Antibody Fv design against a Spirosoma DUF4296 protein

The target was a DUF4296 domain-containing protein from Spirosoma. Its site was a helical surface mixing aromatic and aliphatic side chains with serines and glutamates. Every structure and binding outcome here was computed, not measured.

Target sequence: MLLSGWLVAACTAPENKPPEHLLTQDQMASILIDVHLAEAKISRINLHSTDSANIVYKHLEGAIFKKNGVDTATYRKSYIFYSSHPADMEAIYKRVTEELKKKVDAHSPKTS

Starting Fv: VH: QVQLKQSDAELVKPGASVKISCKASGYPLYFRIFHWVKQKPEQGLDWIGYIDLRLIFVKYNEKFKDKVTLTADKSSSTASMHLNSLTSEDSAVYFCKRFPVSDNYWGQGTTLTVSS VL: DILMTQSHKFMSTSVGDRVSITCKASQDIRKNLAWYQQKPGRSPKVLIYSASTRHTGVPDRFTGSGSGTDFTLTISNVQSEDLTDYFCQQLVNPHQTFGVGTKLELK

A model of the two together, with the target as the first chain:
């Protein structure tokens, strides 16, 4: 029996629905900290081609995902979601920036 | 210091296409999302979309998806906006801006004038 | 989509006065709001983010308040350089919608 007068709530929820296995902000921050450290490492190596840099990065990325217990699809879907939600991503990057600053400060130059 | 330098003002004819560029300079920041915004006089600001340089993906405001194509060159830290089939309604100042909002980085704006 | 409404397109004030510019969101955005100042021919400049956090270098006469759907930018001791455009932006969803702006002009 179909409900007479049933109002189908049209799928008015926009593309803002979180992915099924959305990483938490803390999990995303932990991954992004490692990603930024890997990018800094590649920058110091001074690879002369974008292709060489991409190959090295993909290797480091695999280790980062293994360390954090996350697969590529879950990371990508979560990253895209947060990139579309500026306030959430600002909160994530506040933690990322604070942690990266601590690591830089811990390795301060010896000149002083 | 991070700066966003946009390409120069354009005067073009209806039906043409144009590319507006936005080049980031200075030390790369942690996050590389570039938003594009249209400003017509008296009409406020319209968000066009963003491009992410980390994973190379785009998100469009549905209003602009048939008008605009966003691209990026990661090696030069340059984002570009392509507008097609120009009409007088496309005459505006176009800004690129970088995420996060708390960093307050906007390009200087590119004035596009579409005139017969 | 979240609509941002600034009910007054123009507001008149005098130097030294206190003025409050309002912005209303069509749904709860918590504190996810920024205020911008824009002078003619210039890029927007963020004044306030997270509804009440003043951006570095912004004078303390600029104060943001509110949460949920109703937000206020208050300018105490208005200076002549403050007589320009102000608009809000929500930061909740992918469509970064903006208020249409309020022009602050001399009474």
């Amino acid at each position: 029996m179909l409900l007479s007068g049933w109002l189908v709530a049209a799928c008015t929820a926009p593309e803002n629905k979180p992915p099924e296995h959305l990483l938490t902000q803390d999990q995303m921050a932990s991954i992004l900290i490692d990603v930024h450290l890997a990018e800094a490492k590649i920058s110091r190596i001074n690879l002369h081609s974008t292709d060489s840099a991409n190959i090295v990065y993909k290797h480091l990325e695999g280790a980062i995902f293994k360390k954090n217990g996350v697969d590529t699809a879950t990371y990508r879907k979560s990253y895209i979601f947060y990139s579309s939600h500026p306030a959430d991503m600002e909160a994530i990057y506040k933690r990322v920036t604070e942690e990266l600053k601590k690591k830089v400060d811990a390795h301060s130059p010896k000149t002083s | 210091q991070v700066q966003l330098k946009q390409s120069d003002a354009e005067l073009v004819k209806p039906g043409a296409s144009v590319k507006i560029s936005c080049k980031a300079s200075g030390y790369p920041l942690y996050f590389r999302i570039f938003h594009w915004v249209k400003q017509k006089p008296e009409q406020g600001l319209d968000w066009i979309g963003y491009i992410d340089l980390r994973l190379i993906f785009v998100k469009y405001n549905e209003k602009f998806k048939d008008k605009v194509t966003l691209t990026a060159d990661k090696s030069s830290s340059t984002a570009s906006m392509h507008l097609n089939s120009l009409t007088s309604e496309d005459s505006a100042v176009y800004f690129c801006k970088r995420f996060p909002v708390s960093d307050n980085y906007w390009g200087q704006g590119t004035t596009l004038t579409v005139s017969s | 989509d979240i609509l941002m409404t600034q009910s007054h397109k123009f507001m008149s004030t005098s130097v030294g006065d206190r003025v409050s510019i309002t912005c209303k969101a069509s749904q709860d955005i918590r504190k996810n709001l920024a205020w911008y100042q824009q002078k003619p021919g210039r890029s927007p400049k963020v004044l306030i983010y997270s509804a009440s956090t003043r951006h570095t270098g912004v004078p303390d006469r600029f104060t943001g308040s509110g949460s949920g759907t109703d937000f206020t930018l208050t300018i105490s001791n208005v200076q002549s350089e403050d007589l320009t455009d102000y608009f809000c932006q929500q930061l909740v969803n992918p469509h970064q919608t903006f208020g249409v702006g309020t022009k602050l002009e001399l009474k």

Numbering is sequential along each chain, and residues marked heavy-chain or light-chain belong to the antibody. Each variant was built on, and compared with, the best design so far.

Variant 1. Heavy-chain L55V/F57S with light-chain P94S reduced predicted affinity. Heavy-chain L55 had rested against target R76 and Y79, heavy-chain F57 against target Y79, I80 and S83, and light-chain P94 against target S84. The variant could not be placed reliably. Shrinking two hydrophobic side chains around target Y79 plausibly removed useful packing.

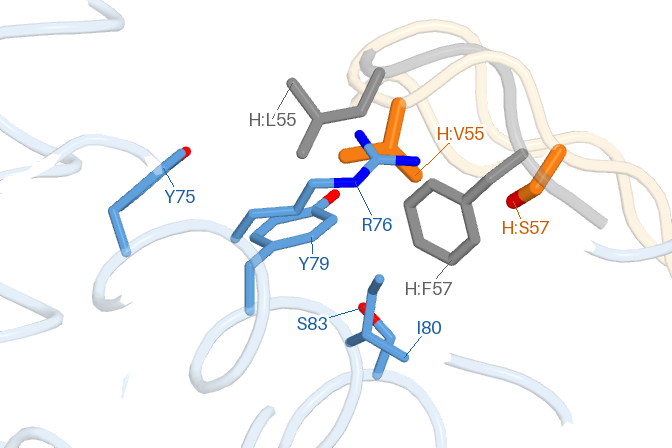
Heavy-chain L55V/F57S near target R76, Y79, I80 and S83, with old side chains gray, new ones orange and target residues blue. Dashes in these pictures mark polar contacts in a single prediction; the text follows the consensus of the predictions, so the two can differ.

Variant 2. The expected effect of heavy-chain Y50F/F57S with light-chain N32S on affinity was detrimental. The changes removed the hydroxyl of heavy-chain Y50, which had hydrogen-bonded to target S84, deleted the ring covering target Y79 and I80, and shortened the side chain meeting target A87. No dependable binding geometry emerged, and the three effects could not be separated.

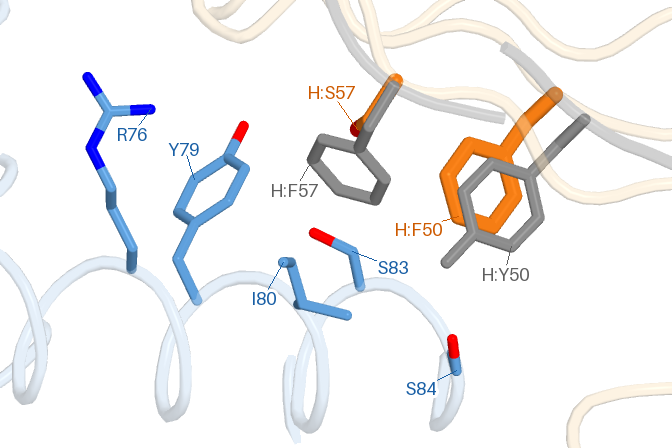
Heavy-chain Y50F/F57S beside target Y79, I80, S83 and S84.

Variant 3. When heavy-chain F31L/D52T/F57Y was modeled, the complex was destabilized. Heavy-chain F31 had contacted target Y93, while heavy-chain D52 had hydrogen-bonded to target Y79, also covered by heavy-chain F57. The new contacts were uncertain, but threonine may have replaced the carboxylate poorly as a hydrogen-bond partner.

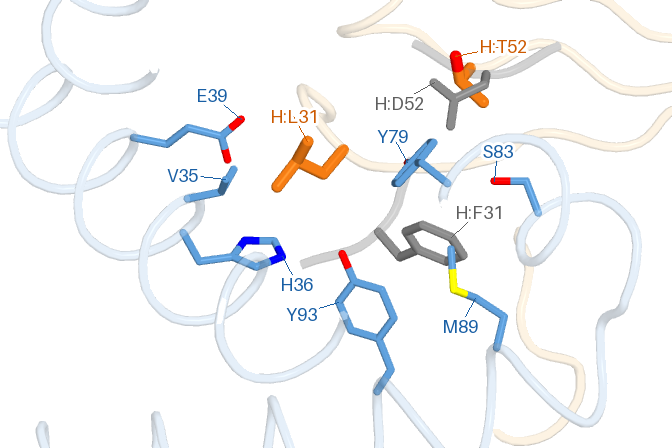
Heavy-chain F31L/D52T, overlaid on the earlier pose, with target Y79, M89 and Y93.

Variant 4. Heavy-chain Y30N/F57V/F99L was evaluated for binding, and the prediction was strongly unfavorable. The three rings had met, respectively, target H36, the Y79 patch, and P86, M89 and E90. Losing so much aromatic surface at once may explain why no convincing complex formed.

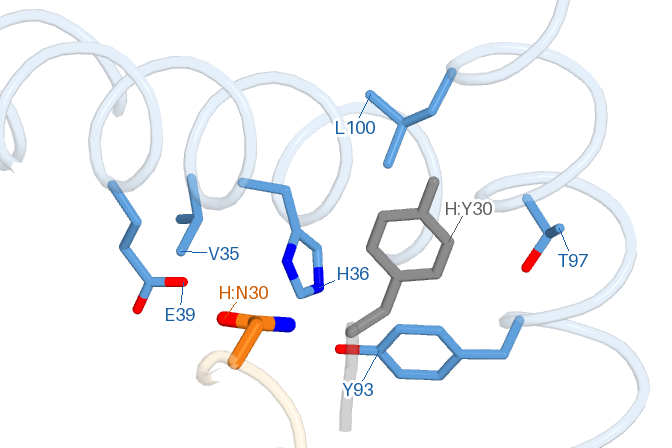
Heavy-chain Y30N, superimposed on the earlier pose, near target H36, Y93 and L100.

Variant 5. The light-chain N32Y substitution lowered predicted affinity. Asparagine had sat against target A87. The tyrosine variant had no trustworthy placement, so contacts could not explain the loss.

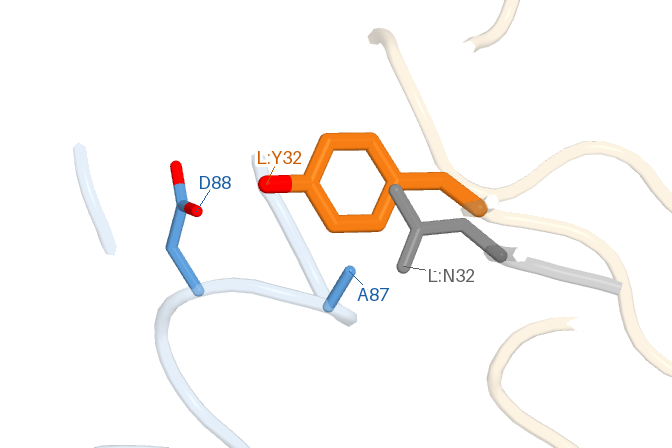
Light-chain N32Y beside target A87 and D88.

Variant 6. The computed effect of light-chain L91E on affinity was detrimental. Leucine had touched target P86 and shared a backbone hydrogen bond with target A87. The new arrangement was unresolved, though a negative charge near target E90 could have been repulsive. The starting Fv remained the best design so far.

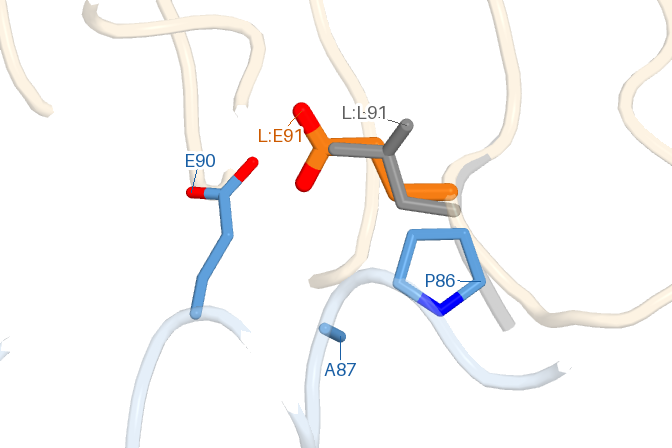
Light-chain L91E, overlaid on the earlier pose, with target P86, A87 and E90.

Variant 7. When heavy-chain Y30L was modeled, the complex was stabilized. Leucine kept tyrosine's contact with target H36 and also reached target Y93, which gained packing from heavy-chain P100 and a hydrogen bond from heavy-chain D103. A smaller hydrophobic side chain apparently let CDR-H1 and CDR-H3 close around that ring. The change was carried forward.

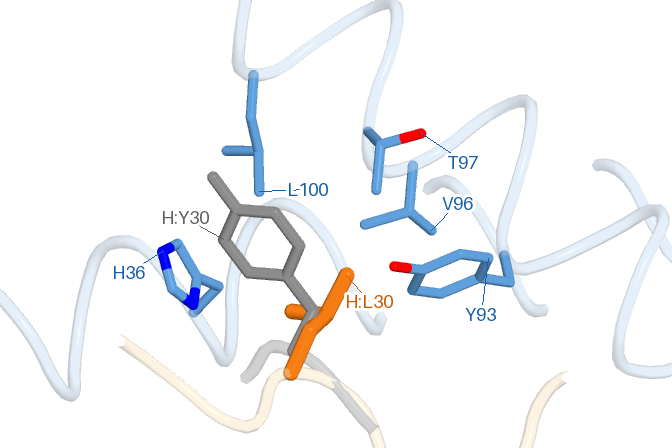
Heavy-chain Y30L among target H36, Y93, V96 and L100.

Variant 8. Heavy-chain R54H with light-chain N32Y/L91H was evaluated for binding, and the prediction was favorable. Heavy-chain H54 gave up arginine's salt bridge to target E39, but hydrogen-bonded to target Y75 and lay against both Y75 and Y79. Light-chain H91 exchanged leucine's contacts for a hydrogen bond to target E90, consistent with that acid preferring a donor to another carboxylate. Light-chain Y32 still met target A87, while the heavy-chain Y50 hydrogen bond moved from target S84 to S83. All three changes were kept, although light-chain N32Y, harmful alone earlier, may simply have been outweighed.

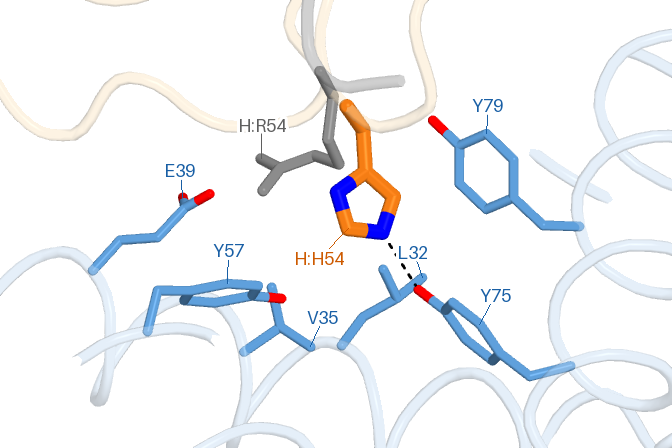
Heavy-chain R54H with target E39, Y75 and Y79.

Variant 9. Heavy-chain F31M/I33F with light-chain V92Y reduced predicted affinity. Heavy-chain F31 had by now reached target L32, M89, I92, Y93 and V96, of which methionine retained M89 and Y93. Heavy-chain F33 met target M89, whereas isoleucine had grazed target Y79. Light-chain Y92 lost valine's faint contacts with target P86 and A87. Target Y93 also lost heavy-chain F99 packing and the heavy-chain D103 hydrogen bond, suggesting a disturbed CDR-H3.

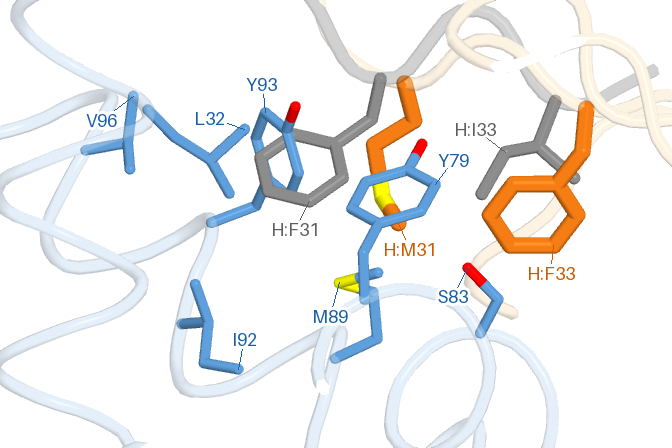
Heavy-chain F31M/I33F near target Y79, M89, I92 and Y93.

Variant 10. The expected effect of heavy-chain F31M with light-chain V92Y/P94V on affinity was beneficial. Methionine again covered only target M89 and Y93, light-chain Y92 skimmed target P86, and light-chain V94 preserved proline's contacts with target S84 and P86. Heavy-chain I33 gained packing against target S83 and M89. The contrast with variant 9 pointed to keeping that isoleucine, adding light-chain V94, or both. This became the best design so far.

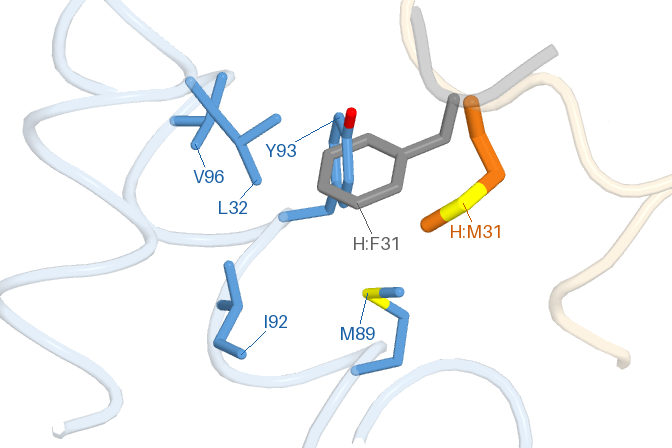
Heavy-chain F31M among target L32, M89, I92, Y93 and V96.

Variant 11. When heavy-chain D52Y was modeled, the complex was greatly destabilized. Aspartate had nestled against target Y79 and hydrogen-bonded to it. No reliable pose remained with tyrosine. This isolated change suggested a need for a compact hydrogen-bond acceptor, compatible with variant 3.

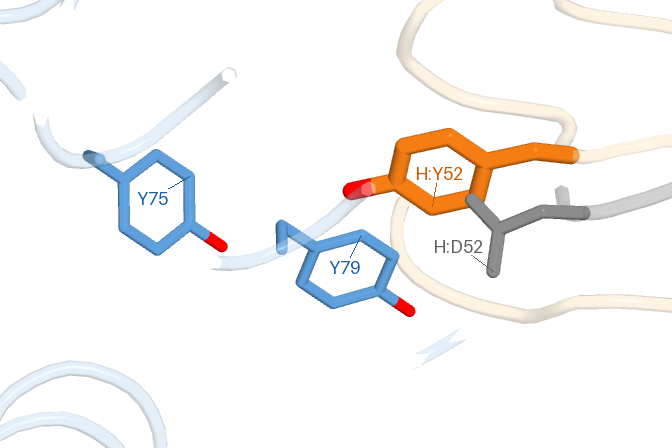
Heavy-chain D52Y beside target Y75 and Y79.

Variant 12. Heavy-chain R32K/Y50E with light-chain Y32F was evaluated for binding, and the prediction was unfavorable. Lysine preserved arginine's salt bridge to target E39, and phenylalanine still met target A87. Glutamate, however, only brushed target S83, where tyrosine had packed and hydrogen-bonded. The antibody shifted, breaking the salt bridge between heavy-chain K74 and target E39. Losing heavy-chain Y50 seemed the likeliest cause, though it was not isolated.

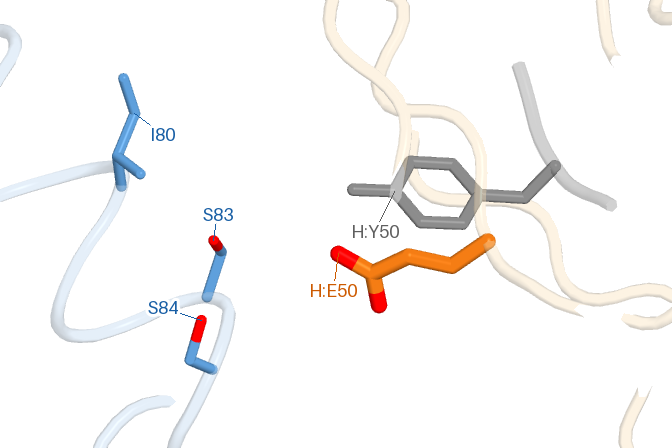
Heavy-chain Y50E near target I80, S83 and S84.

Variant 13. Heavy-chain R32K with light-chain Y32H/V94F lowered predicted affinity. The salt bridge to target E39 survived, but light-chain H32 scarcely reached target A87. Light-chain F94 gained a backbone hydrogen bond to target S84 while losing valine's contact with target P86. Thinner packing over target P86 and A87 may have outweighed the new bond.

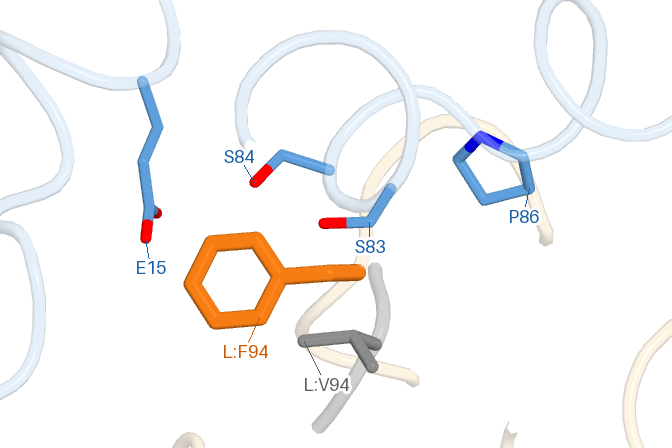
Light-chain V94F with target S83, S84 and P86.

Variant 14. The computed effect of heavy-chain Y50V on affinity was detrimental. Tyrosine's packing and hydrogen bond at target S83 disappeared, and valine found no lasting partner. Heavy-chain I33 also lost target S83, and heavy-chain L55 lost its target Y75 contact and backbone bond to target R76. Valine was probably too short to support this patch.

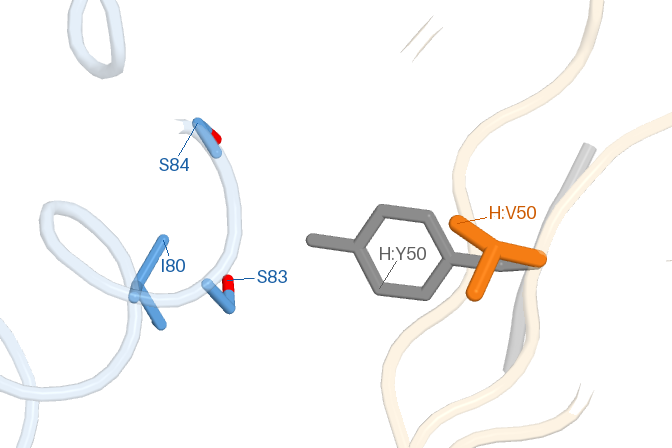
Heavy-chain Y50V beside target I80, S83 and S84.

Variant 15. When heavy-chain L29T/H54S/F99L was modeled, the complex was severely destabilized. Heavy-chain position 29 made no stable contact either way. Serine lost histidine's hold on target Y75 and Y79, merely grazing target E39. Leucine kept target P86 but not phenylalanine's contacts with M89 and E90. Both missing rings plausibly contributed.

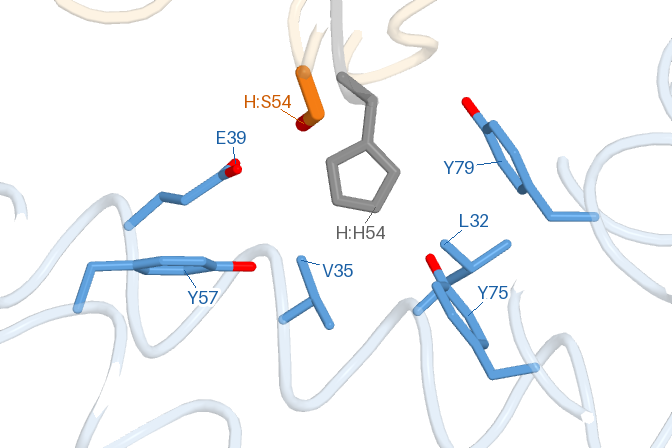
Heavy-chain H54S near target E39, Y75 and Y79.

Variant 16. Heavy-chain L30I was evaluated for binding, and the prediction was about neutral. Isoleucine retained leucine's packing against target H36 and L100, adding target Y93 and a backbone hydrogen bond to H36. The pose moved, and CDR-H3 gained contacts with target Y93. These additions brought no clear advantage, so leucine stayed.

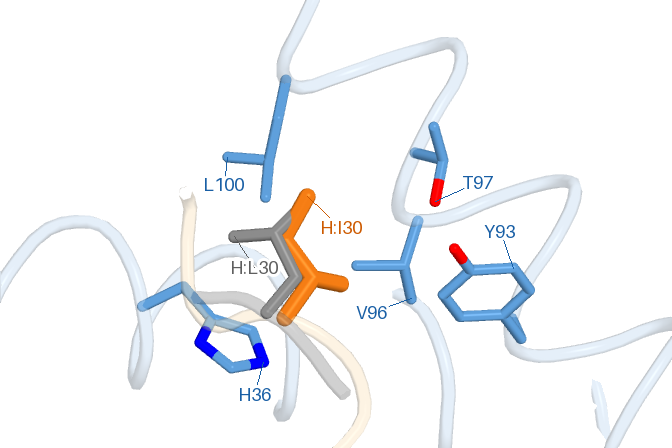
Heavy-chain L30I among target H36, Y93 and L100.

The best design overall was variant 10, carrying heavy-chain Y30L/F31M/R54H and light-chain N32Y/L91H/V92Y/P94V. It was predicted to bind far better than the start, with a confidently modeled interface.

Final Fv: VH: QVQLKQSDAELVKPGASVKISCKASGYPLLMRIFHWVKQKPEQGLDWIGYIDLHLIFVKYNEKFKDKVTLTADKSSSTASMHLNSLTSEDSAVYFCKRFPVSDNYWGQGTTLTVSS VL: DILMTQSHKFMSTSVGDRVSITCKASQDIRKYLAWYQQKPGRSPKVLIYSASTRHTGVPDRFTGSGSGTDFTLTISNVQSEDLTDYFCQQHYNVHQTFGVGTKLELK

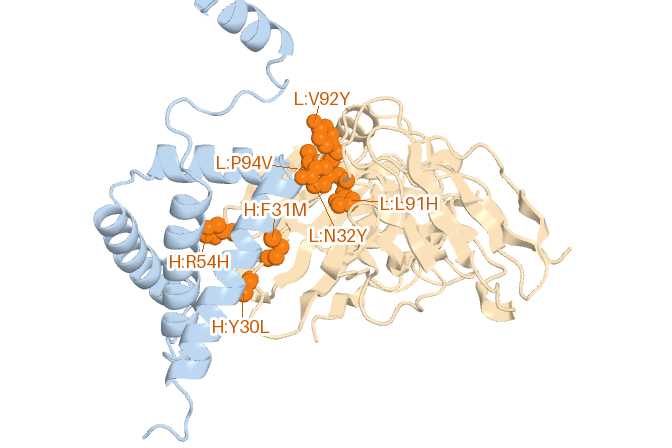
The final complex, with the target pale blue, the antibody pale orange and side chains differing from the start as orange spheres.

The predictions favored a branched aliphatic residue at heavy-chain position 30 against target H36, where leucine gave the only gain traced to a single change. Around target Y75, Y79 and S83, they favored heavy-chain Y50, D52 and H54 as hydrogen-bond partners, with hydrophobic packing from heavy-chain I33, L55 and F57. Heavy-chain M31 and F99 covered the target helix around M89, while positive heavy-chain R32 and K74 paired with target E39. Light-chain Y32 and V94 covered target S84, P86 and A87, though these changes succeeded only in combinations.

The clearest things to avoid were a bulky ring replacing heavy-chain D52, a short side chain replacing heavy-chain Y50, and an acid at light-chain position 91. Combined changes also argued against removing the rings of heavy-chain H54, F57 and F99. Extra contacts alone did not ensure better predicted binding.